# Shaping a minibinder against peptidase M15

The target is peptidase M15 from Vibrionaceae.

Target sequence: MPIEGKYFKAHELACKCCGKHGVTQDLVNRLDLLRELWGKPIVLSSAYRCRNHPEERHKDTVGRHVQGIAVDIKYTGGELIELIALAKSLGFKGFGIAKTFLHIDLRKQDRYSVWFYN

Starting binder sequence: MNLSDEQREFAAELYRAIREAAKKLGMSDEDAEAIATLFVEMGREDNNIEVELSFGGGTFVAYFSLEVQ

Here is the predicted structure of the unmutated complex.
């Protein structure tokens, strides 16, 4: 049985290019807590990515989606600050802001990493 | 304890850089100010934050470390 959560089913967490599963249990547990604190549906645009995923196969380093510790969350205006604050409280350390989605990840480091997508 | 003038200037420059990147992404002025405040506060909590920015007609990656001595 692939890893899934109370609120996030295996197909939502699978690689969109190949259907393979690879999220960690720790990620899913924290996503369930995020969903409970948020109090409304959370829609993922990406979760696990395999090594051959178009966004990953050209990278010199293994991305956090390939490591199974990242998701991209769809958001609308006004939601972003609270989503970041809640994810921060749950141990997420990486935060990438795009126009329509928020990337969060559980990278192991003593600092936050934040960035903006173009 | 007091922050050095250099640390205060760095924090202000970081705030402005994040705010401008957020506005360039299309965030409202209010949201851009809020995200810049949040990221600078996150840096103060750990005395460190890594910020990656891009701008202009190409991508530029800048690495900042905000530290309190």

All structures and binding effects described here are predicted by computation, not measured.

## F39W and N48S

Where does the variant with F39W and N48S land relative to the starting design? Above it, in the predictions.

In the binder's second helix, Phe39 rests against target Ile84, Ile97, Val114 and Phe116. The larger tryptophan trades Ile84 for Trp115, and its broad ring plausibly suits this hydrophobic patch. On the binder's first strand, Ser48 adds a hydrogen bond to target Arg111. Binder Glu52 gains a backbone hydrogen bond to target Phe116, while binder Glu50 loses its salt bridge to Arg111. Either change could deserve the credit, and both carry forward.

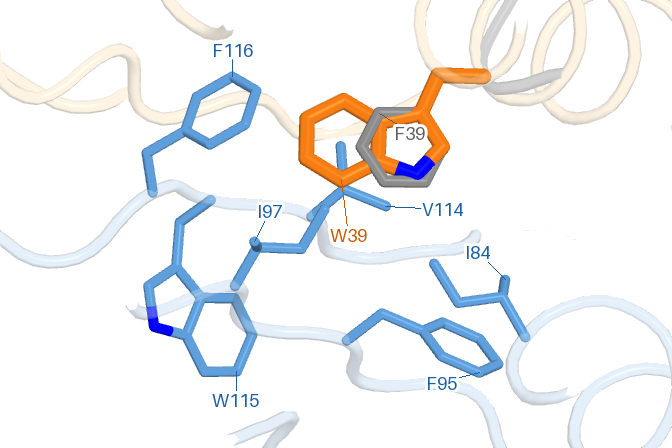
F39W beside target Ile97, Val114, Trp115 and Phe116, with the old side chain gray, the new one orange and target residues blue. In every panel, a dashed line is a polar contact in that particular model; the text counts only contacts that most of the models share.

## R16N and E50M

Would R16N with E50M count as affinity maturation? No, predicted affinity erodes.

Binder position 16, in the first helix, has no lasting target contact either way. On the first strand, Met50 keeps the backbone hydrogen bonds to target Tyr112 and Val114 and touches Arg111, but loses the glutamate's hydrogen bond to Ser113. That polar link may matter, although binder Glu52 also loses its backbone bond to Phe116.

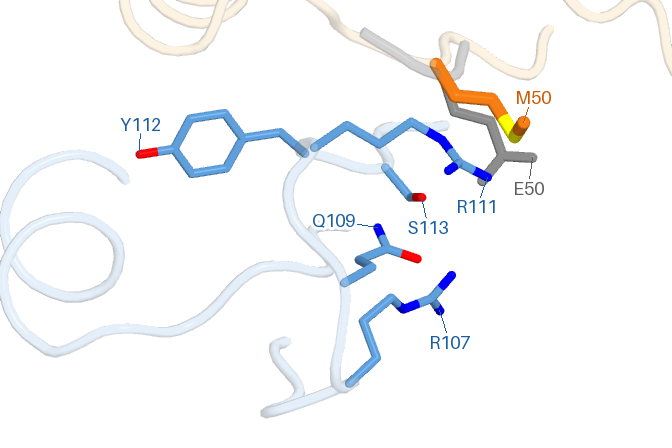
E50M near target Arg111, Tyr112 and Ser113.

## L25I and Y63L

Do L25I and Y63L reduce the binder's affinity? No, predicted affinity seems about steady.

In the binder's first helix, Ile25 retains the leucine's contacts with target Ile97, Ala98 and Phe116 but lets go of Lys99. On the second strand, Tyr63 only grazes target Arg111, and leucine makes no persistent contact. These losses appear affordable, but neither change is kept.

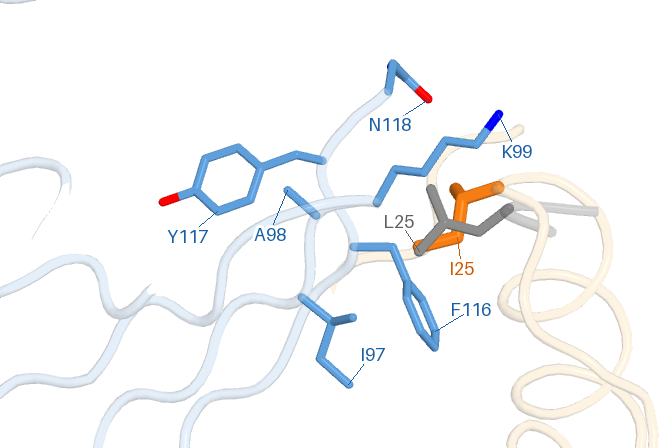
L25I beside target Ile97, Ala98, Lys99 and Phe116.

## E50M and E52R

Do E50M and E52R compromise recognition of the target? Yes, severely, according to the prediction.

Both sit on the binder's first strand. Arg52 preserves the glutamate's backbone bonds to target Val114 and Phe116 and its contact with Trp115. Met50 again forfeits the hydrogen bond to target Ser113, which makes it a suspect, though the contacts hardly explain so large a drop.

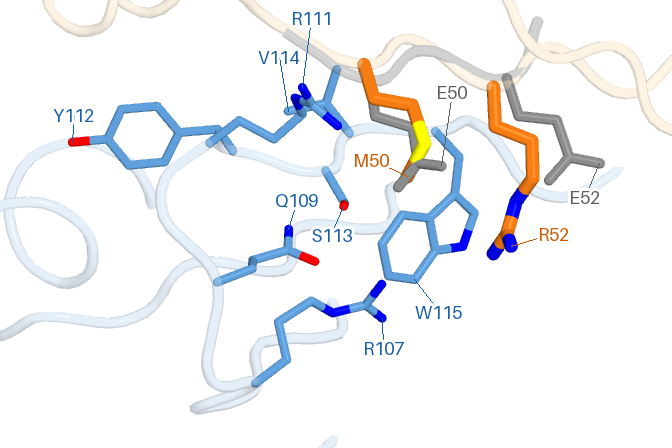
E50M and E52R along target Tyr112, Ser113, Val114 and Trp115.

## I35A and E50R

Do I35A and E50R weaken or strengthen the binder's grip? They are predicted to weaken it greatly.

No reliable bound arrangement emerges, so we can reason only from the old contacts. Ile35, in the binder's second helix, lies against target Ile81 and Ile97, where alanine could leave a hollow. Arg50 would replace the partner of target Ser113 and bring positive charge near target Arg111.

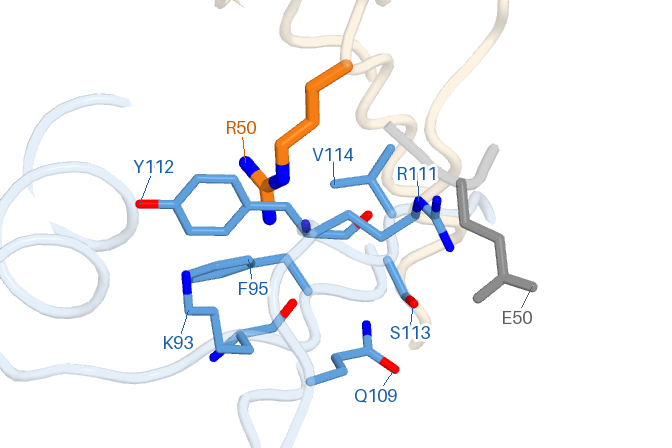
E50R, laid onto the earlier design's pose, near target Arg111, Tyr112 and Ser113.

## A22E and E45D

Where does the variant with A22E and E45D land relative to the running best? Far below it, with no convincing computed complex.

Ala22, in the binder's first helix, touches target Phe116, and a larger, charged side chain may fit poorly against that ring. Glu45, in the second helix, forms a salt bridge with target Lys88. Aspartate keeps the charge but shortens the reach.

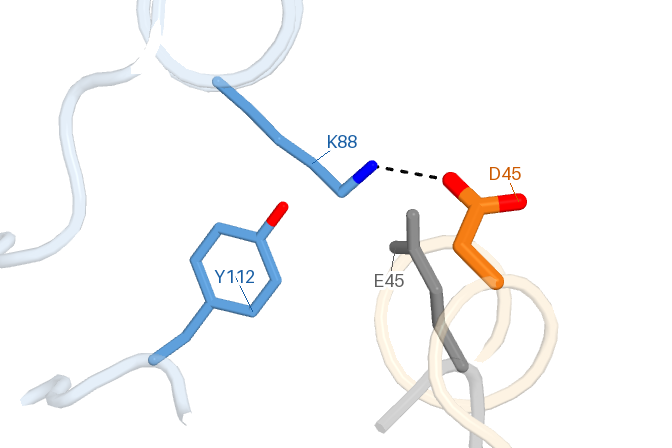
E45D near target Lys88 and Tyr112.

## V51L and E52R

Would V51L with E52R mature the binder's affinity? Yes, predicted affinity rises.

On the binder's first strand, Leu51 meets target Val114 as valine did, perhaps filling the space more fully. Arg52 keeps the backbone bonds to target Val114 and Phe116 and lies against Trp115, an aromatic surface of a kind arginine often favors. The contact partners at both positions are unchanged, so the gain's source is uncertain. Still, Arg52 is evidently acceptable in this company, which casts more suspicion on Met50 in the earlier pairing. Both changes join the running best.

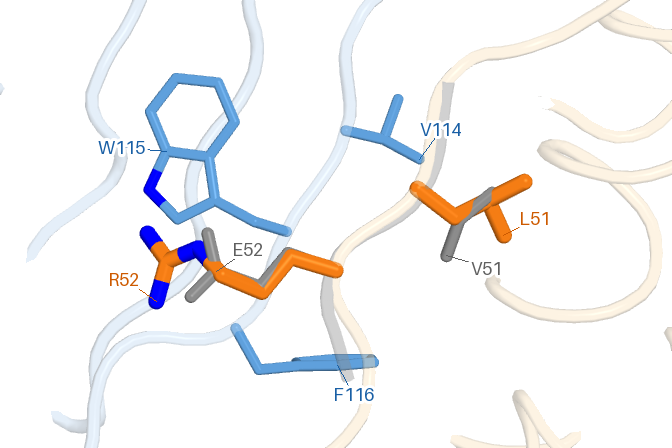
V51L and E52R beside target Val114, Trp115 and Phe116.

## I35L and E50M

Do I35L and E50M reduce affinity for the target? Yes, computed affinity falls steeply.

Binder Leu35 keeps target Ile81 and Ile97 and even reaches Phe116. Met50 retains its backbone bonds but loses all contact with target Ser113, and neighboring Ile49 parts from target Tyr112. The strand may be seated less well, and the added hydrophobic contact does not rescue the variant.

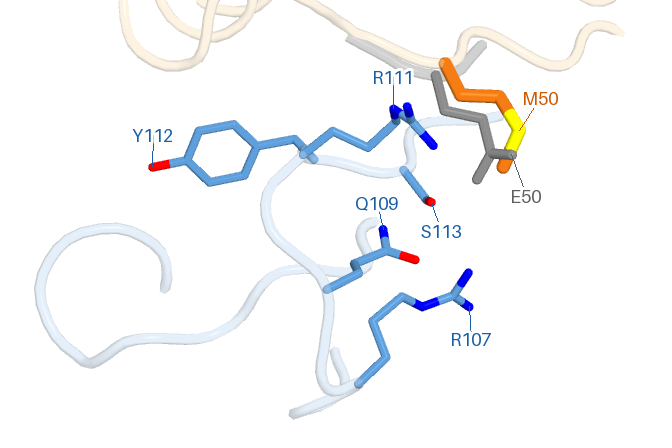
E50M near target Arg111, Tyr112 and Ser113.

## A22I and I35L

Do A22I and I35L compromise recognition? Yes, predicted recognition suffers badly, and no dependable pose is found.

Binder Ala22 touches target Phe116, while Ile35 meets target Ile81 and Ile97. Both replacements are hydrophobic, so shape is the likelier problem. Branched Ile22 may crowd Phe116, the same ring that Leu35 reached in the previous variant.

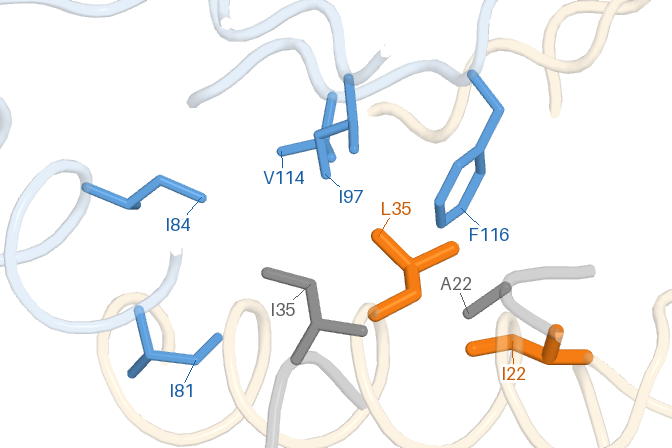
A22I and I35L among target Ile81, Ile97 and Phe116.

## L51Y and V61Y

What do L51Y and V61Y do to the binder's grip? They loosen it sharply in the prediction.

Binder Tyr51 still touches target Val114. On the second strand, Tyr61 loses the valine's contact with target Arg111, and binder Ser48 loses its hydrogen bond to that arginine. Two bulky rings may disturb how the strands sit against the target.

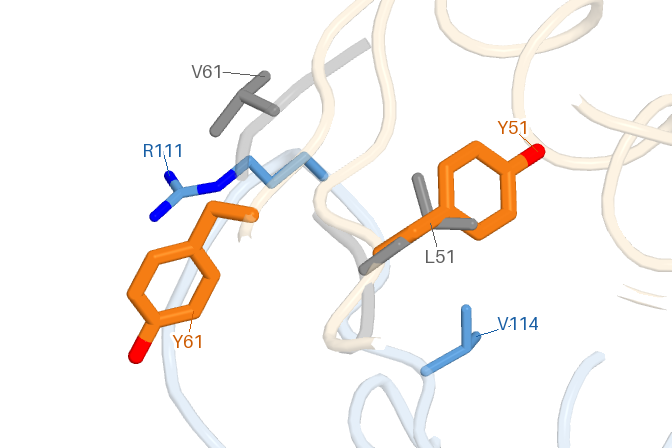
L51Y and V61Y with target Val114 and Arg111.

## A22M and D46W

Where does the variant with A22M and D46W land against the running best? Far below it, without a trustworthy modelled pose.

Methionine is flexible, but still much larger than the binder alanine facing target Phe116. Asp46, in the binder's second helix, pairs with target Lys93 and touches Tyr112. Tryptophan cannot form that salt bridge and demands much more room.

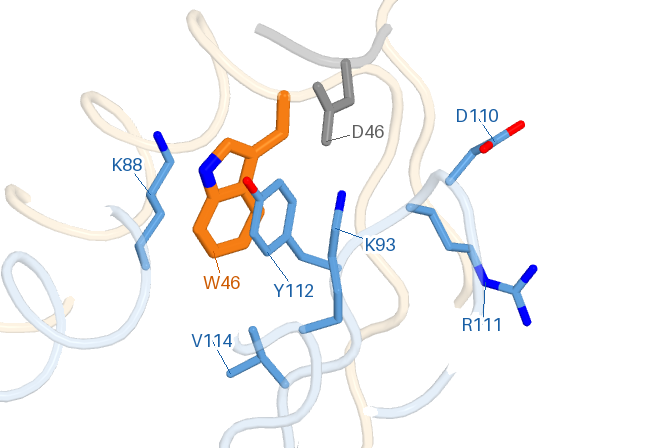
D46W near target Lys93, Arg111 and Tyr112.

## E50S and F55Y

Would E50S with F55Y be considered affinity-maturing? No, expected affinity erodes heavily, and the placement becomes uncertain.

Binder Ser50 is polar, but it is uncharged and may be too short to reproduce the glutamate's bond to target Ser113. Phe55, in a binder loop, rests on target Asn118, and tyrosine adds a hydroxyl that might not fit there.

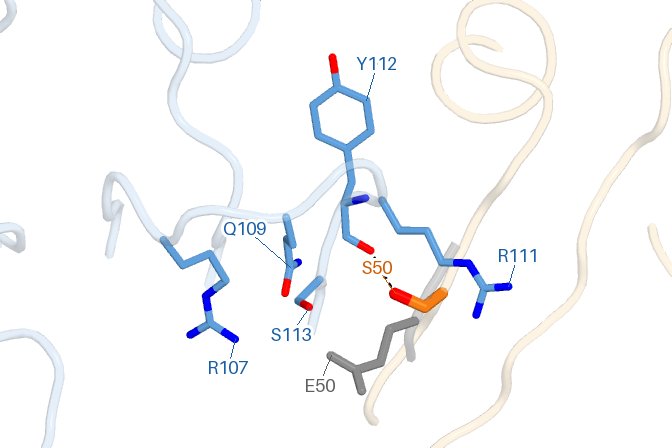
E50S near target Arg111, Tyr112 and Ser113.

## A21E and L38K

Do A21E and L38K reduce the binder's affinity? Yes, predicted affinity drops a long way, and no credible complex forms.

Ala21, in the binder's first helix, touches target Phe116, and Leu38, in the second, touches target Ile84. Both changes put a charge against a nonpolar surface, where shedding water is probably costly.

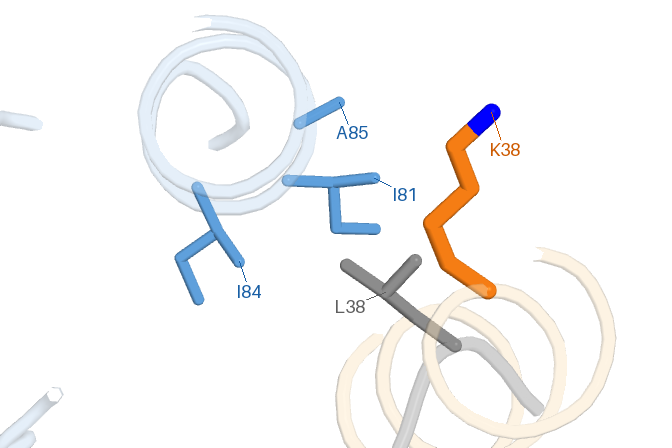
L38K beside target Ile81, Ile84 and Ala85.

## L25I and G56D

Do L25I and G56D compromise recognition? Yes, modelled recognition is much poorer.

Binder Ile25 keeps target Ile97 and Phe116 but loses Ala98 and Lys99, and the binder's Ser48 and Val61 lose their links to target Arg111. Loop position 56 has no stable target contact with either residue. Since L25I was tolerated earlier, the binder's loop may need glycine's backbone freedom, though the two variants differ in other ways too.

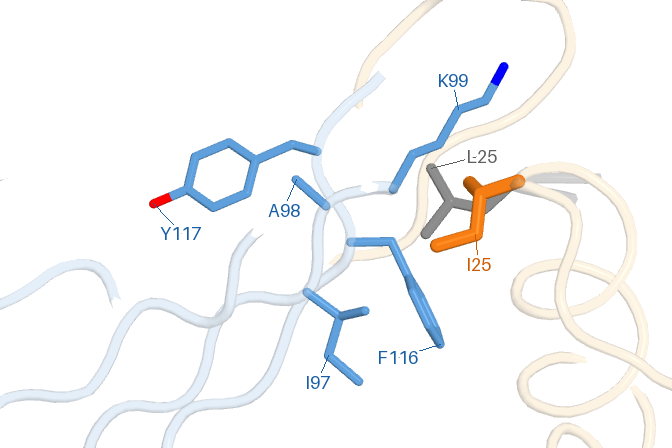
L25I beside target Ile97, Ala98, Lys99 and Phe116.

## A22R and E50R

Is the grip weaker or stronger with A22R and E50R? Much weaker by prediction, with no well-defined pose.

Arginine at binder position 22 puts a long, charged chain where alanine meets target Phe116. At position 50, it displaces the glutamate that bonds to target Ser113 and may repel target Arg111. Either could be enough.

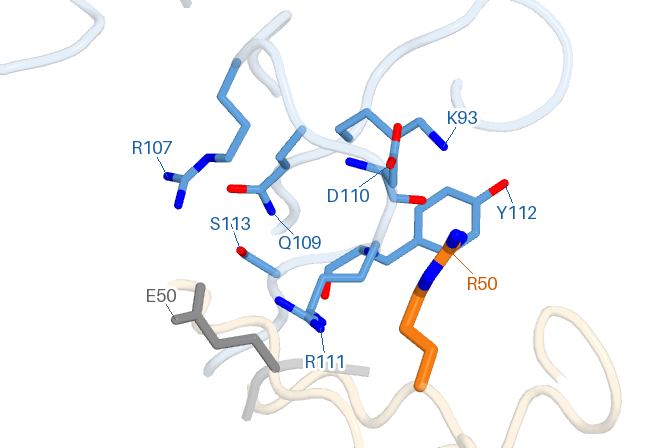
E50R, laid onto the earlier design's pose, near target Arg111, Tyr112 and Ser113.

## M27L and Y63D

Where does the variant with M27L and Y63D land relative to the running best? It is predicted to land above it.

In the loop between the binder's helices, Leu27 takes over the methionine's contact with target Leu80, and its less flexible side chain may settle there more readily. Asp63 gives up the tyrosine's marginal contact with target Arg111, and binder Ile35 loses target Ile81. The contacts offer no clear explanation for the gain. Both changes carry forward.

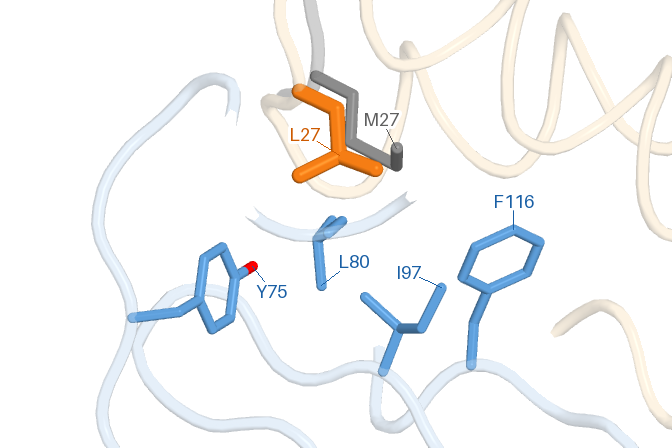
M27L beside target Tyr75, Leu80, Ile97 and Phe116.

## I18V and S54V

Would I18V with S54V mature affinity? No, computed affinity declines.

In the binder's first helix, Val18 still touches target Phe116, though with one carbon fewer. In the loop, Val54 lies against target Asn118, which serine only brushed, but neighboring Phe55 loses that contact. Binder Ile35 also regains target Ile81. Thinner cover over Phe116 or the exchange at Asn118 could underlie the decline.

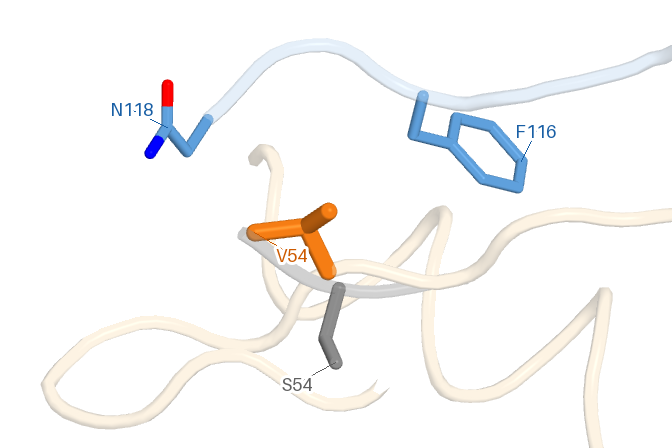
S54V near target Phe116 and Asn118.

## What this target wants from a binder

The best design overall carries M27L, F39W, N48S, V51L, E52R and Y63D. It is predicted to bind far better than the start, with a confidently modelled interface.

Final binder sequence: MNLSDEQREFAAELYRAIREAAKKLGLSDEDAEAIATLWVEMGREDNSIELRLSFGGGTFVADFSLEVQ

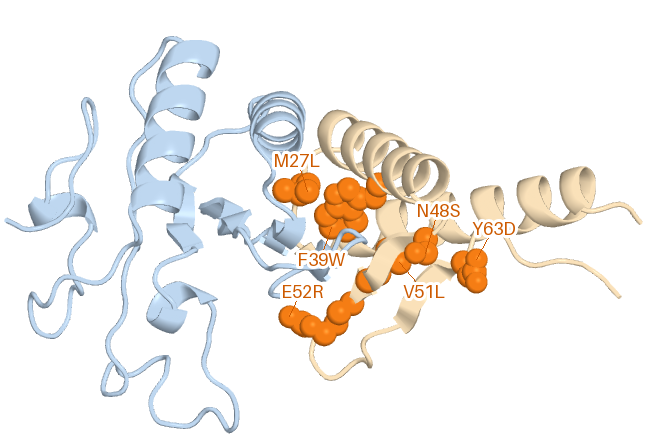
The whole final complex, with the target pale blue, the binder pale orange and side chains that differ from the start as orange spheres.

Because changes came in pairs, preferences at single positions are inferences. The predictions favor close hydrophobic cover of target Phe116 and Ile97, supplied by binder Ile18, Ala21, Ala22, Leu25, Ile35 and Trp39. Binder Leu27, Ala34, Leu38 and Met42 extend it over target Leu80, Ile81, Ile84 and Phe95. Position 22 appears to need a small side chain, as every variant enlarging it lost a reliable pose.

They also favor a strand paired with the target's backbone, through binder Glu50 and Arg52 bonding to target Tyr112, Val114 and Phe116. Every variant replacing Glu50 fared worse, possibly for want of its hydrogen bond to target Ser113. Aliphatic Ile49 and Leu51 cover target Val114, while among the polar contacts binder Glu45 pairs with target Lys88 and binder Ser48 with target Arg111.

The predictions argue against charges on the hydrophobic face, reshaping Ile35, bulky rings at binder positions 46, 51 and 61, and aspartate in place of Gly56.